# Side-chain chemistry at the surface of a putative pyridoxamine 5'-phosphate oxidase domain

A binder at this site had to cover aromatic and aliphatic side chains while accommodating the lysines and glutamates interspersed among them. The target was a protein from Candidatus Schekmanbacteria containing a putative pyridoxamine 5'-phosphate oxidase domain, and the binder was a 69-residue helical miniprotein. All structures and binding effects described here were computed, not measured.

Target sequence: MAKQMTEKEIETLLNELYEGTLMLVDSDRPYGVVCWYCFNGKDIWLGLLPQGRKFECMKKNPNAAFTVFKATDDGWSSVFAEGRIEQVKDREGILIGMKLAAEKYKVPQEVLEAQVEKSAKTPDKSMTFRIKVEKLSGRKSY

Starting binder: MTDEERRLAEAADFFEIAESVGDRPLMKMTIDYLEKLLKESTDPKISKRILSLIKRYKELEEIAKRHQH

The binder initially met the target through its first two helices and the loop between them. Each step mutated the parent sequence, meaning the best design so far, and was judged against it.

## Lysine in place of Met29

With lysine in place of Met29, the binder ranked far worse. On its second helix, the methionine had nestled among target Met98, Val111, Gln115 and Met127. The variant could not be placed reliably, plausibly because a charge was costly in such a greasy hollow.

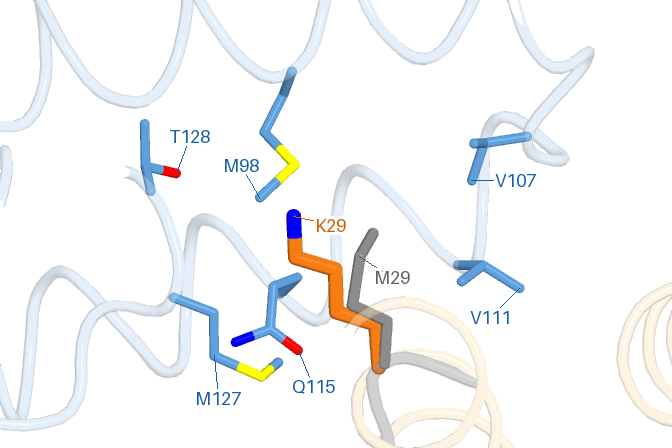
Lysine in place of Met29, overlaid on the parent's pose near target Met98, Val111, Gln115 and Met127, with the old side chain gray, the new orange and target residues blue. Only one of the repeated predictions is pictured each time, with dashes for its possible hydrogen bonds; the text goes by what most predictions agree on, which may be fewer bonds.

## Valine in place of Asp23, phenylalanine in place of Thr30

Valine in place of Asp23, with phenylalanine in place of Thr30, was predicted to bind far worse. The loop aspartate had rested against target Trp36, while the second-helix threonine grazed target Val111. No dependable binding geometry emerged, and either mutation could have been responsible.

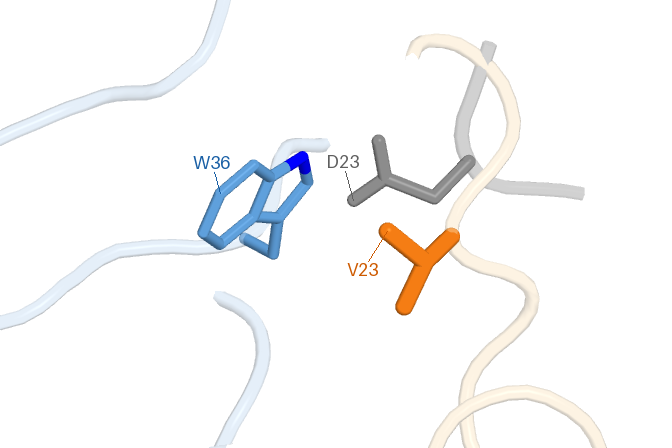
Valine in place of Asp23, with target Trp36.

## Isoleucine in place of Asp23, glutamine in place of His69

The modelled interaction became far weaker with isoleucine in place of Asp23 and glutamine in place of His69. Isoleucine still met target Trp36, but binder Val21 lost that ring and binder Arg24 left target Leu49. The binder's last residue also gave up a faint contact with target Arg53. A branched, nonpolar side chain may have suited the loop poorly, though it was not tested alone.

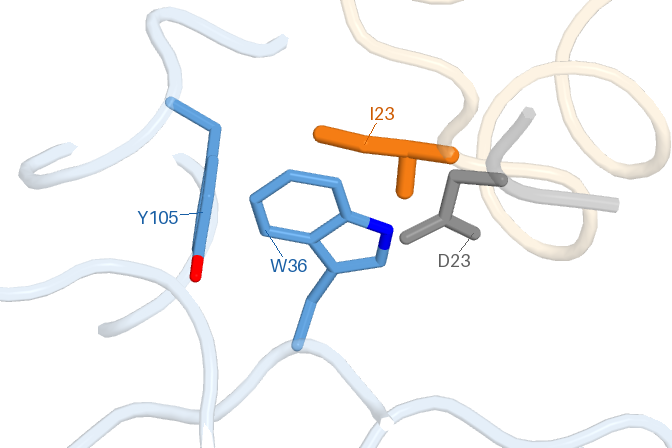
Isoleucine in place of Asp23, with target Trp36 and Tyr105.

## Glutamate in place of Asp23

On its own, glutamate in place of Asp23 ranked worse. The longer side chain kept contact with target Trp36 but brought its charge near target Glu19, suggesting repulsion. Binder Met29 also lost target Met127 and picked up target Val107.

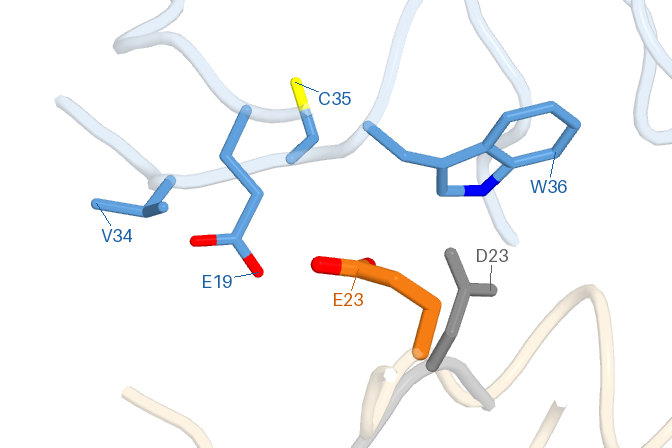
Glutamate in place of Asp23, with target Glu19 and Trp36.

## Lysine in place of Arg7, isoleucine in place of Thr30, tryptophan in place of Tyr33

Lysine in place of Arg7, isoleucine in place of Thr30 and tryptophan in place of Tyr33 gave a binder expected to be far weaker. The lysine formed a salt bridge with target Glu110 as binder Arg6 lost its own. The isoleucine leaned on target Val111, and the tryptophan covered target Glu110, Val111 and Ala114, as tyrosine had. These contacts did not explain the decline.

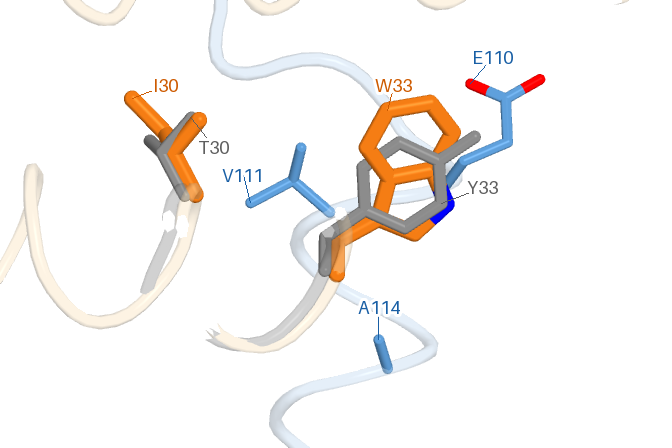
Tryptophan in place of Tyr33 and isoleucine in place of Thr30, with target Glu110, Val111 and Ala114.

## Histidine in place of Arg6, leucine in place of Phe14

Histidine in place of Arg6 and leucine in place of Phe14, both on the first helix, weakened the modelled interaction. Histidine did not maintain the salt bridge to target Glu110. Phenylalanine had lain across target Val107 and Pro108, whereas leucine met Pro108 and Val111. Losing either the charge pair or the broad ring could have mattered.

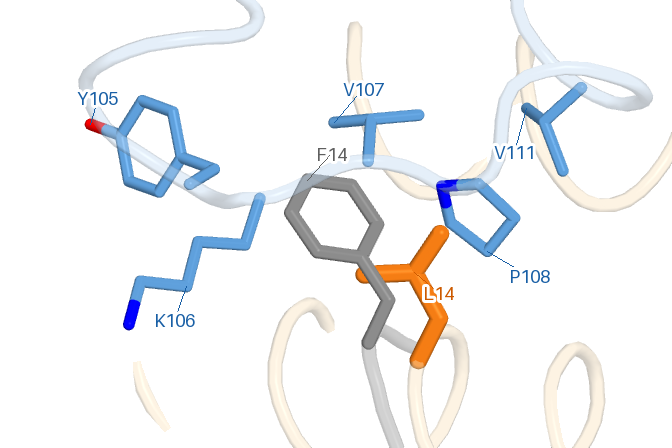
Leucine in place of Phe14, with target Val107, Pro108 and Val111.

## Alanine in place of Val21, arginine in place of Asp23, glutamate in place of Lys45

The ranking was essentially unchanged with alanine in place of Val21, arginine in place of Asp23 and glutamate in place of Lys45. Alanine lost valine's contact with target Trp36, while arginine lay against target Trp36 and Tyr105 and formed a salt bridge with target Glu19. Gain and loss may have cancelled. Binder position 45, on the third helix, stayed clear of the target.

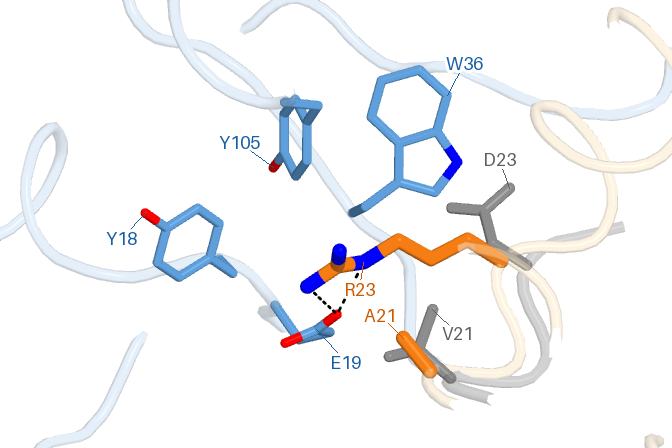
Arginine in place of Asp23 and alanine in place of Val21, with target Glu19, Trp36 and Tyr105.

## Lysine in place of Ile17

Lysine in place of Ile17 was predicted to bind better, and this variant became the parent sequence. Neither side chain held a persistent contact with the target from this first-helix position, so the contacts left the gain unexplained. In the new parent, binder Asp23 hydrogen-bonded to target Trp36, which binder Leu26 also touched.

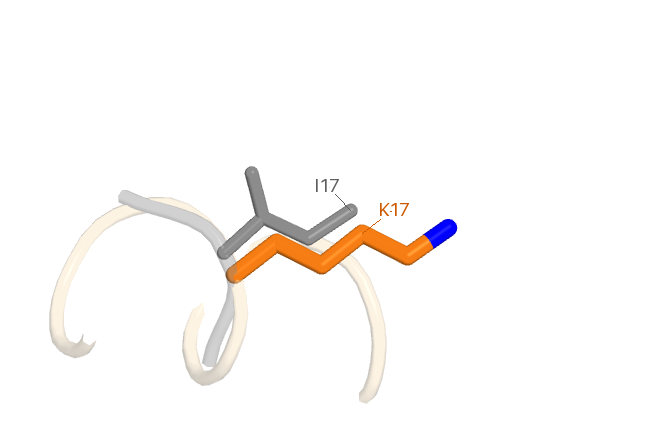
Lysine in place of Ile17, with no target residue near enough to draw.

## Tyrosine in place of Phe14, leucine in place of Tyr33, leucine in place of Lys36

A variant with tyrosine in place of Phe14 and leucines in place of Tyr33 and Lys36 ranked worse. Binder positions 14 and 33 kept their partners, but binder Leu36 exchanged lysine's salt bridge with target Glu117 for a nonpolar contact with target Ala114. That lost pairing was a plausible cause, though not an isolated one.

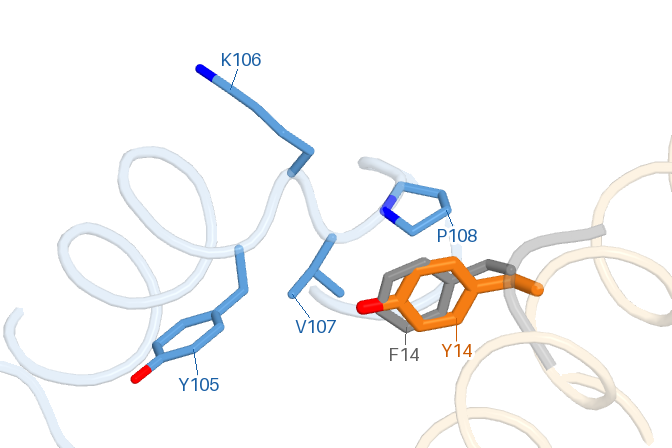
Tyrosine in place of Phe14, with target Val107 and Pro108.

## Lysine in place of Asp23, phenylalanine in place of Leu26

Predicted binding was far worse with lysine in place of Asp23 and phenylalanine in place of Leu26. Both original residues had engaged target Trp36, the aspartate through a hydrogen bond. The variant's placement was too uncertain to show which mutation was harmful.

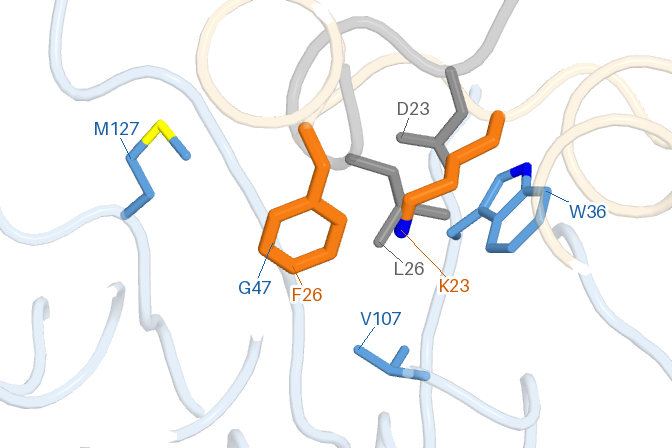
Phenylalanine in place of Leu26 and lysine in place of Asp23, with target Trp36, Gly47 and Val107.

## Phenylalanine in place of Leu8, aspartate in place of Glu10

Phenylalanine in place of Leu8 and aspartate in place of Glu10 left the modelled interaction about as strong. Binder position 8 stayed out of the interface. The shorter acid withdrew from target Glu110 but only brushed target Pro108, perhaps trading some packing for less repulsion.

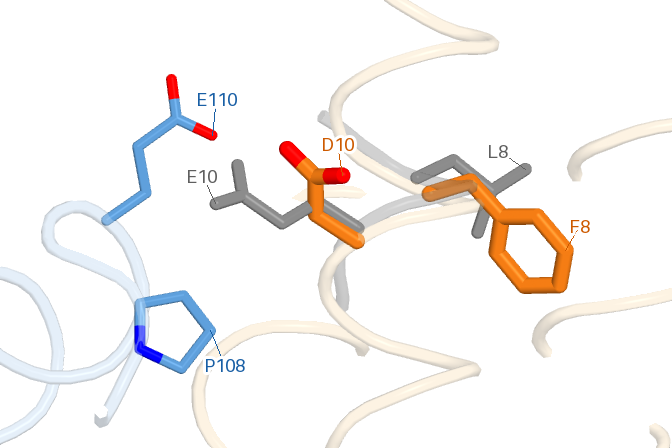
Aspartate in place of Glu10 and phenylalanine in place of Leu8, with target Pro108 and Glu110.

## Glutamate in place of Asp23, tyrosine in place of Leu26

Glutamate in place of Asp23, paired with tyrosine in place of Leu26, was expected to make a stronger binder, and both were carried forward. Where leucine had met only target Trp36, the second-helix tyrosine also reached target Gly47, Ala101 and Val107, apparently filling a nonpolar recess. The glutamate left target Trp36 to form a salt bridge with target Lys54 and a hydrogen bond to the backbone of target Leu49. Since glutamate alone had ranked worse in an earlier parent, the tyrosine probably drove or enabled the gain, but it was never tested singly.

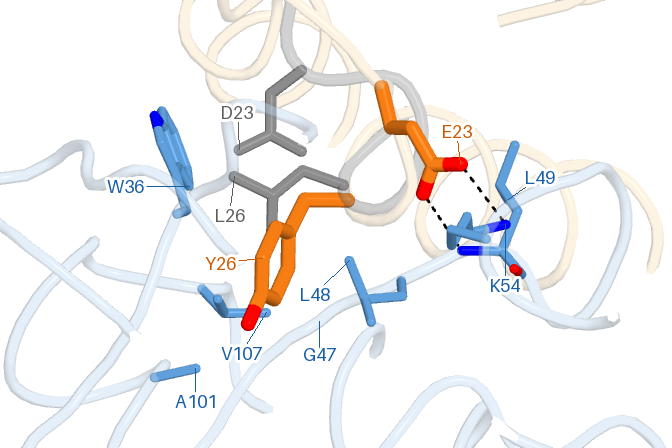
Tyrosine in place of Leu26 and glutamate in place of Asp23, with target Trp36, Gly47, Leu49, Lys54, Ala101 and Val107.

## Glutamate in place of Pro25, glutamate in place of Tyr57, arginine in place of Glu61

With glutamates in place of Pro25 and Tyr57 and arginine in place of Glu61, the design ranked far worse. The proline had fitted against target Gly47 and Leu48, while the two third-helix residues only skimmed target Leu49 and Gln51. No trustworthy complex resulted. A charge in the proline's close-fitting spot was the likeliest, though unproven, cause.

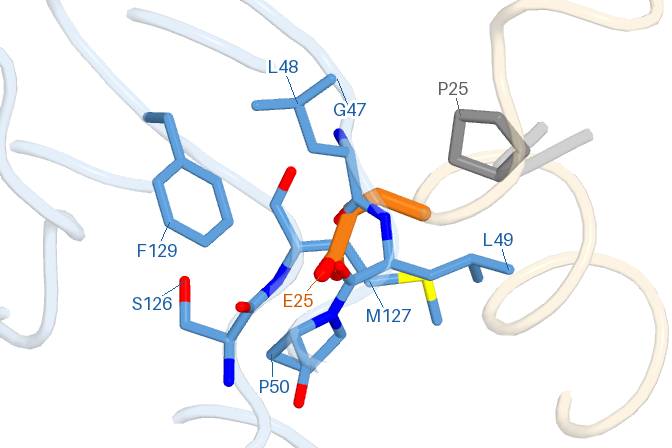
Glutamate in place of Pro25, overlaid on the parent's pose near target Gly47, Leu48 and Leu49.

## Aspartate in place of Gln68

Aspartate in place of Gln68 made no appreciable difference to predicted binding, so the parent sequence stood. A glancing contact with target Tyr31 became a hydrogen bond, but such a bond from the binder's presumably exposed tail may have been worth little.

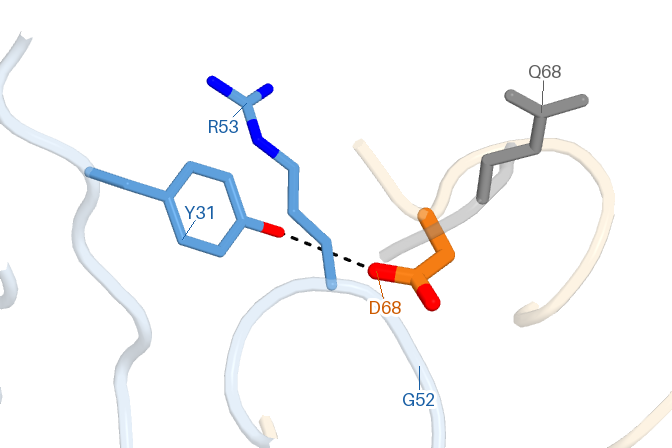
Aspartate in place of Gln68, with target Tyr31, Gly52 and Arg53.

## Glutamate in place of Lys65

The design with glutamate in place of Lys65 ranked level with the parent sequence. Neither residue engaged the target from the third helix, consistent with the charge reversal having little effect.

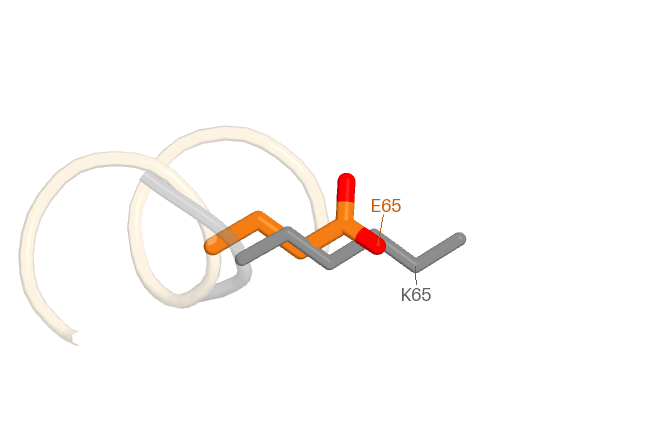
Glutamate in place of Lys65, with no target residue within drawing range.

## Tryptophan in place of Lys28

Tryptophan in place of Lys28 made the modelled interaction far weaker. The second-helix lysine had lain along target Leu49 and Met127, despite the like charge of target Lys118 nearby. The variant found no convincing position, perhaps because a rigid indole could not fit where a slender chain had.

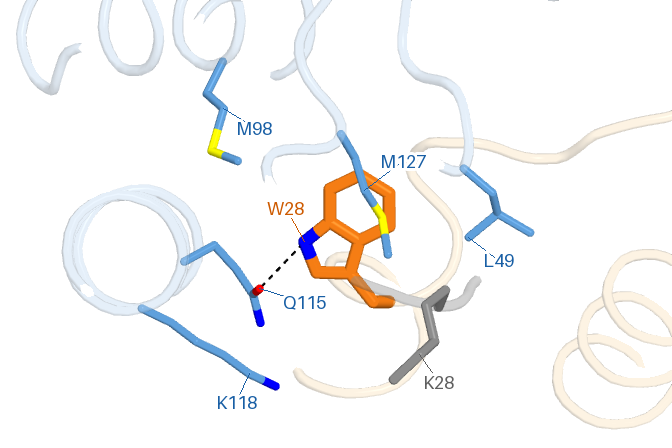
Tryptophan in place of Lys28, with target Leu49, Lys118 and Met127.

## Alanine in place of Val21, lysine in place of Arg66

Alanine in place of Val21 with lysine in place of Arg66 was predicted to bind far worse. The valine had only lightly touched target Glu19 and Val34, and the third-helix arginine had no lasting partner. The variant's geometry was unreliable, which such slight contacts did not explain, particularly as the same alanine had been tolerated alongside binder Arg23.

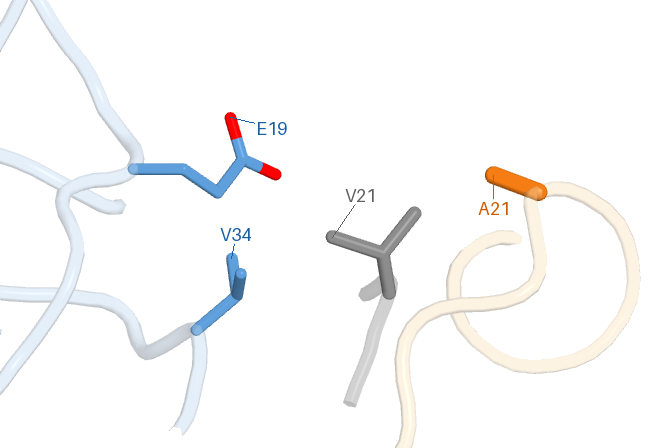
Alanine in place of Val21, overlaid on the parent's pose near target Glu19 and Val34.

## Lysine in place of Arg7, alanine in place of Ser20, aspartate in place of Gln68

Lysine in place of Arg7, alanine in place of Ser20 and aspartate in place of Gln68 together ranked better, and all were kept. The lysine stayed against target Glu110, the alanine gave up serine's contact with target Trp36, and the aspartate drifted from target Tyr31 to the fringe of target Gly52 and Arg53.

Elsewhere, binder Phe14 and Val21 closed onto target Trp36, and binder Lys17 hydrogen-bonded to the backbone of target Tyr105. Binder Arg6 lost its salt bridge, and binder Glu23 left target Leu49. The first helix seemed to have reseated. The aspartate alone had been neutral, pointing toward the other mutations without separating them.

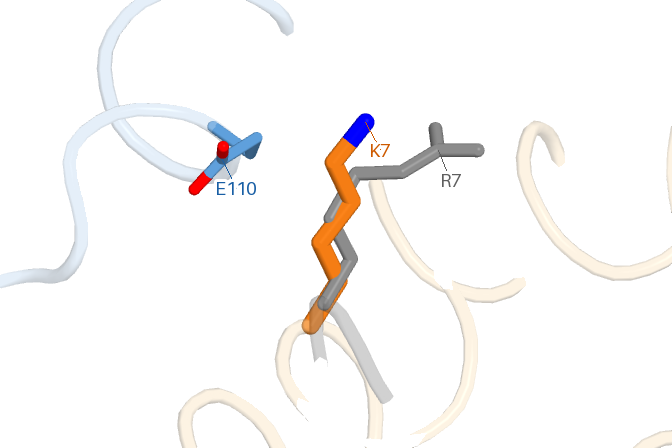
Lysine in place of Arg7, with target Glu110.

## The resulting design and the target's preferences

That last variant was the best overall and ranked far better than the start, with a confidently predicted interface. It carried Lys7, Lys17, Ala20, Glu23, Tyr26 and Asp68.

Final binder: MTDEERKLAEAADFFEKAEAVGERPYMKMTIDYLEKLLKESTDPKISKRILSLIKRYKELEEIAKRHDH

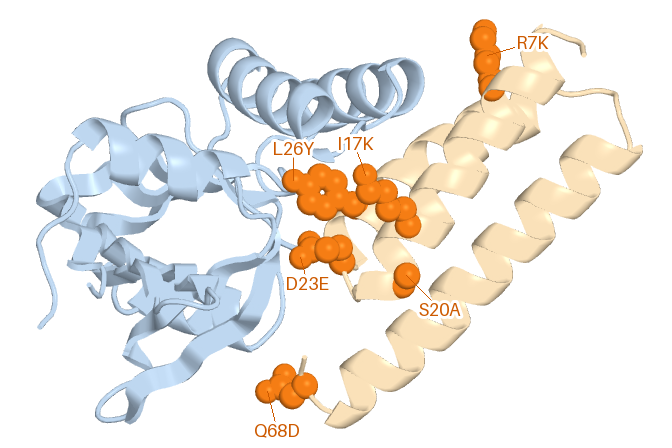
The final complex, with the target pale blue, the binder pale orange and the side chains that differ from the start as orange spheres.

The predictions favored surrounding target Trp36 with binder Phe14, Lys17, Val21, Glu23 and Tyr26, with the tyrosine extending to target Gly47, Ala101 and Val107. Binder Glu23 finally hydrogen-bonded to the backbone of target Trp36, but the merit of that position's side chain depended on its neighbors.

Along the binder's second helix, they favored compact Pro25 against target Gly47 to Leu49, slender Lys28 beside target Met127, nonpolar Met29 by target Met98, and Tyr33 over target Val111 and Ala114. At the rim, binder Asp32 and Lys36 complemented target Lys118 and Glu117, while the charge at binder position 65 mattered little.

The clearest things to avoid were lysine at binder position 29 and tryptophan at 28. Combined mutations also argued, less firmly, against branched nonpolar residues at 23, charge at 25, larger residues at 30 and removing the charge at 36.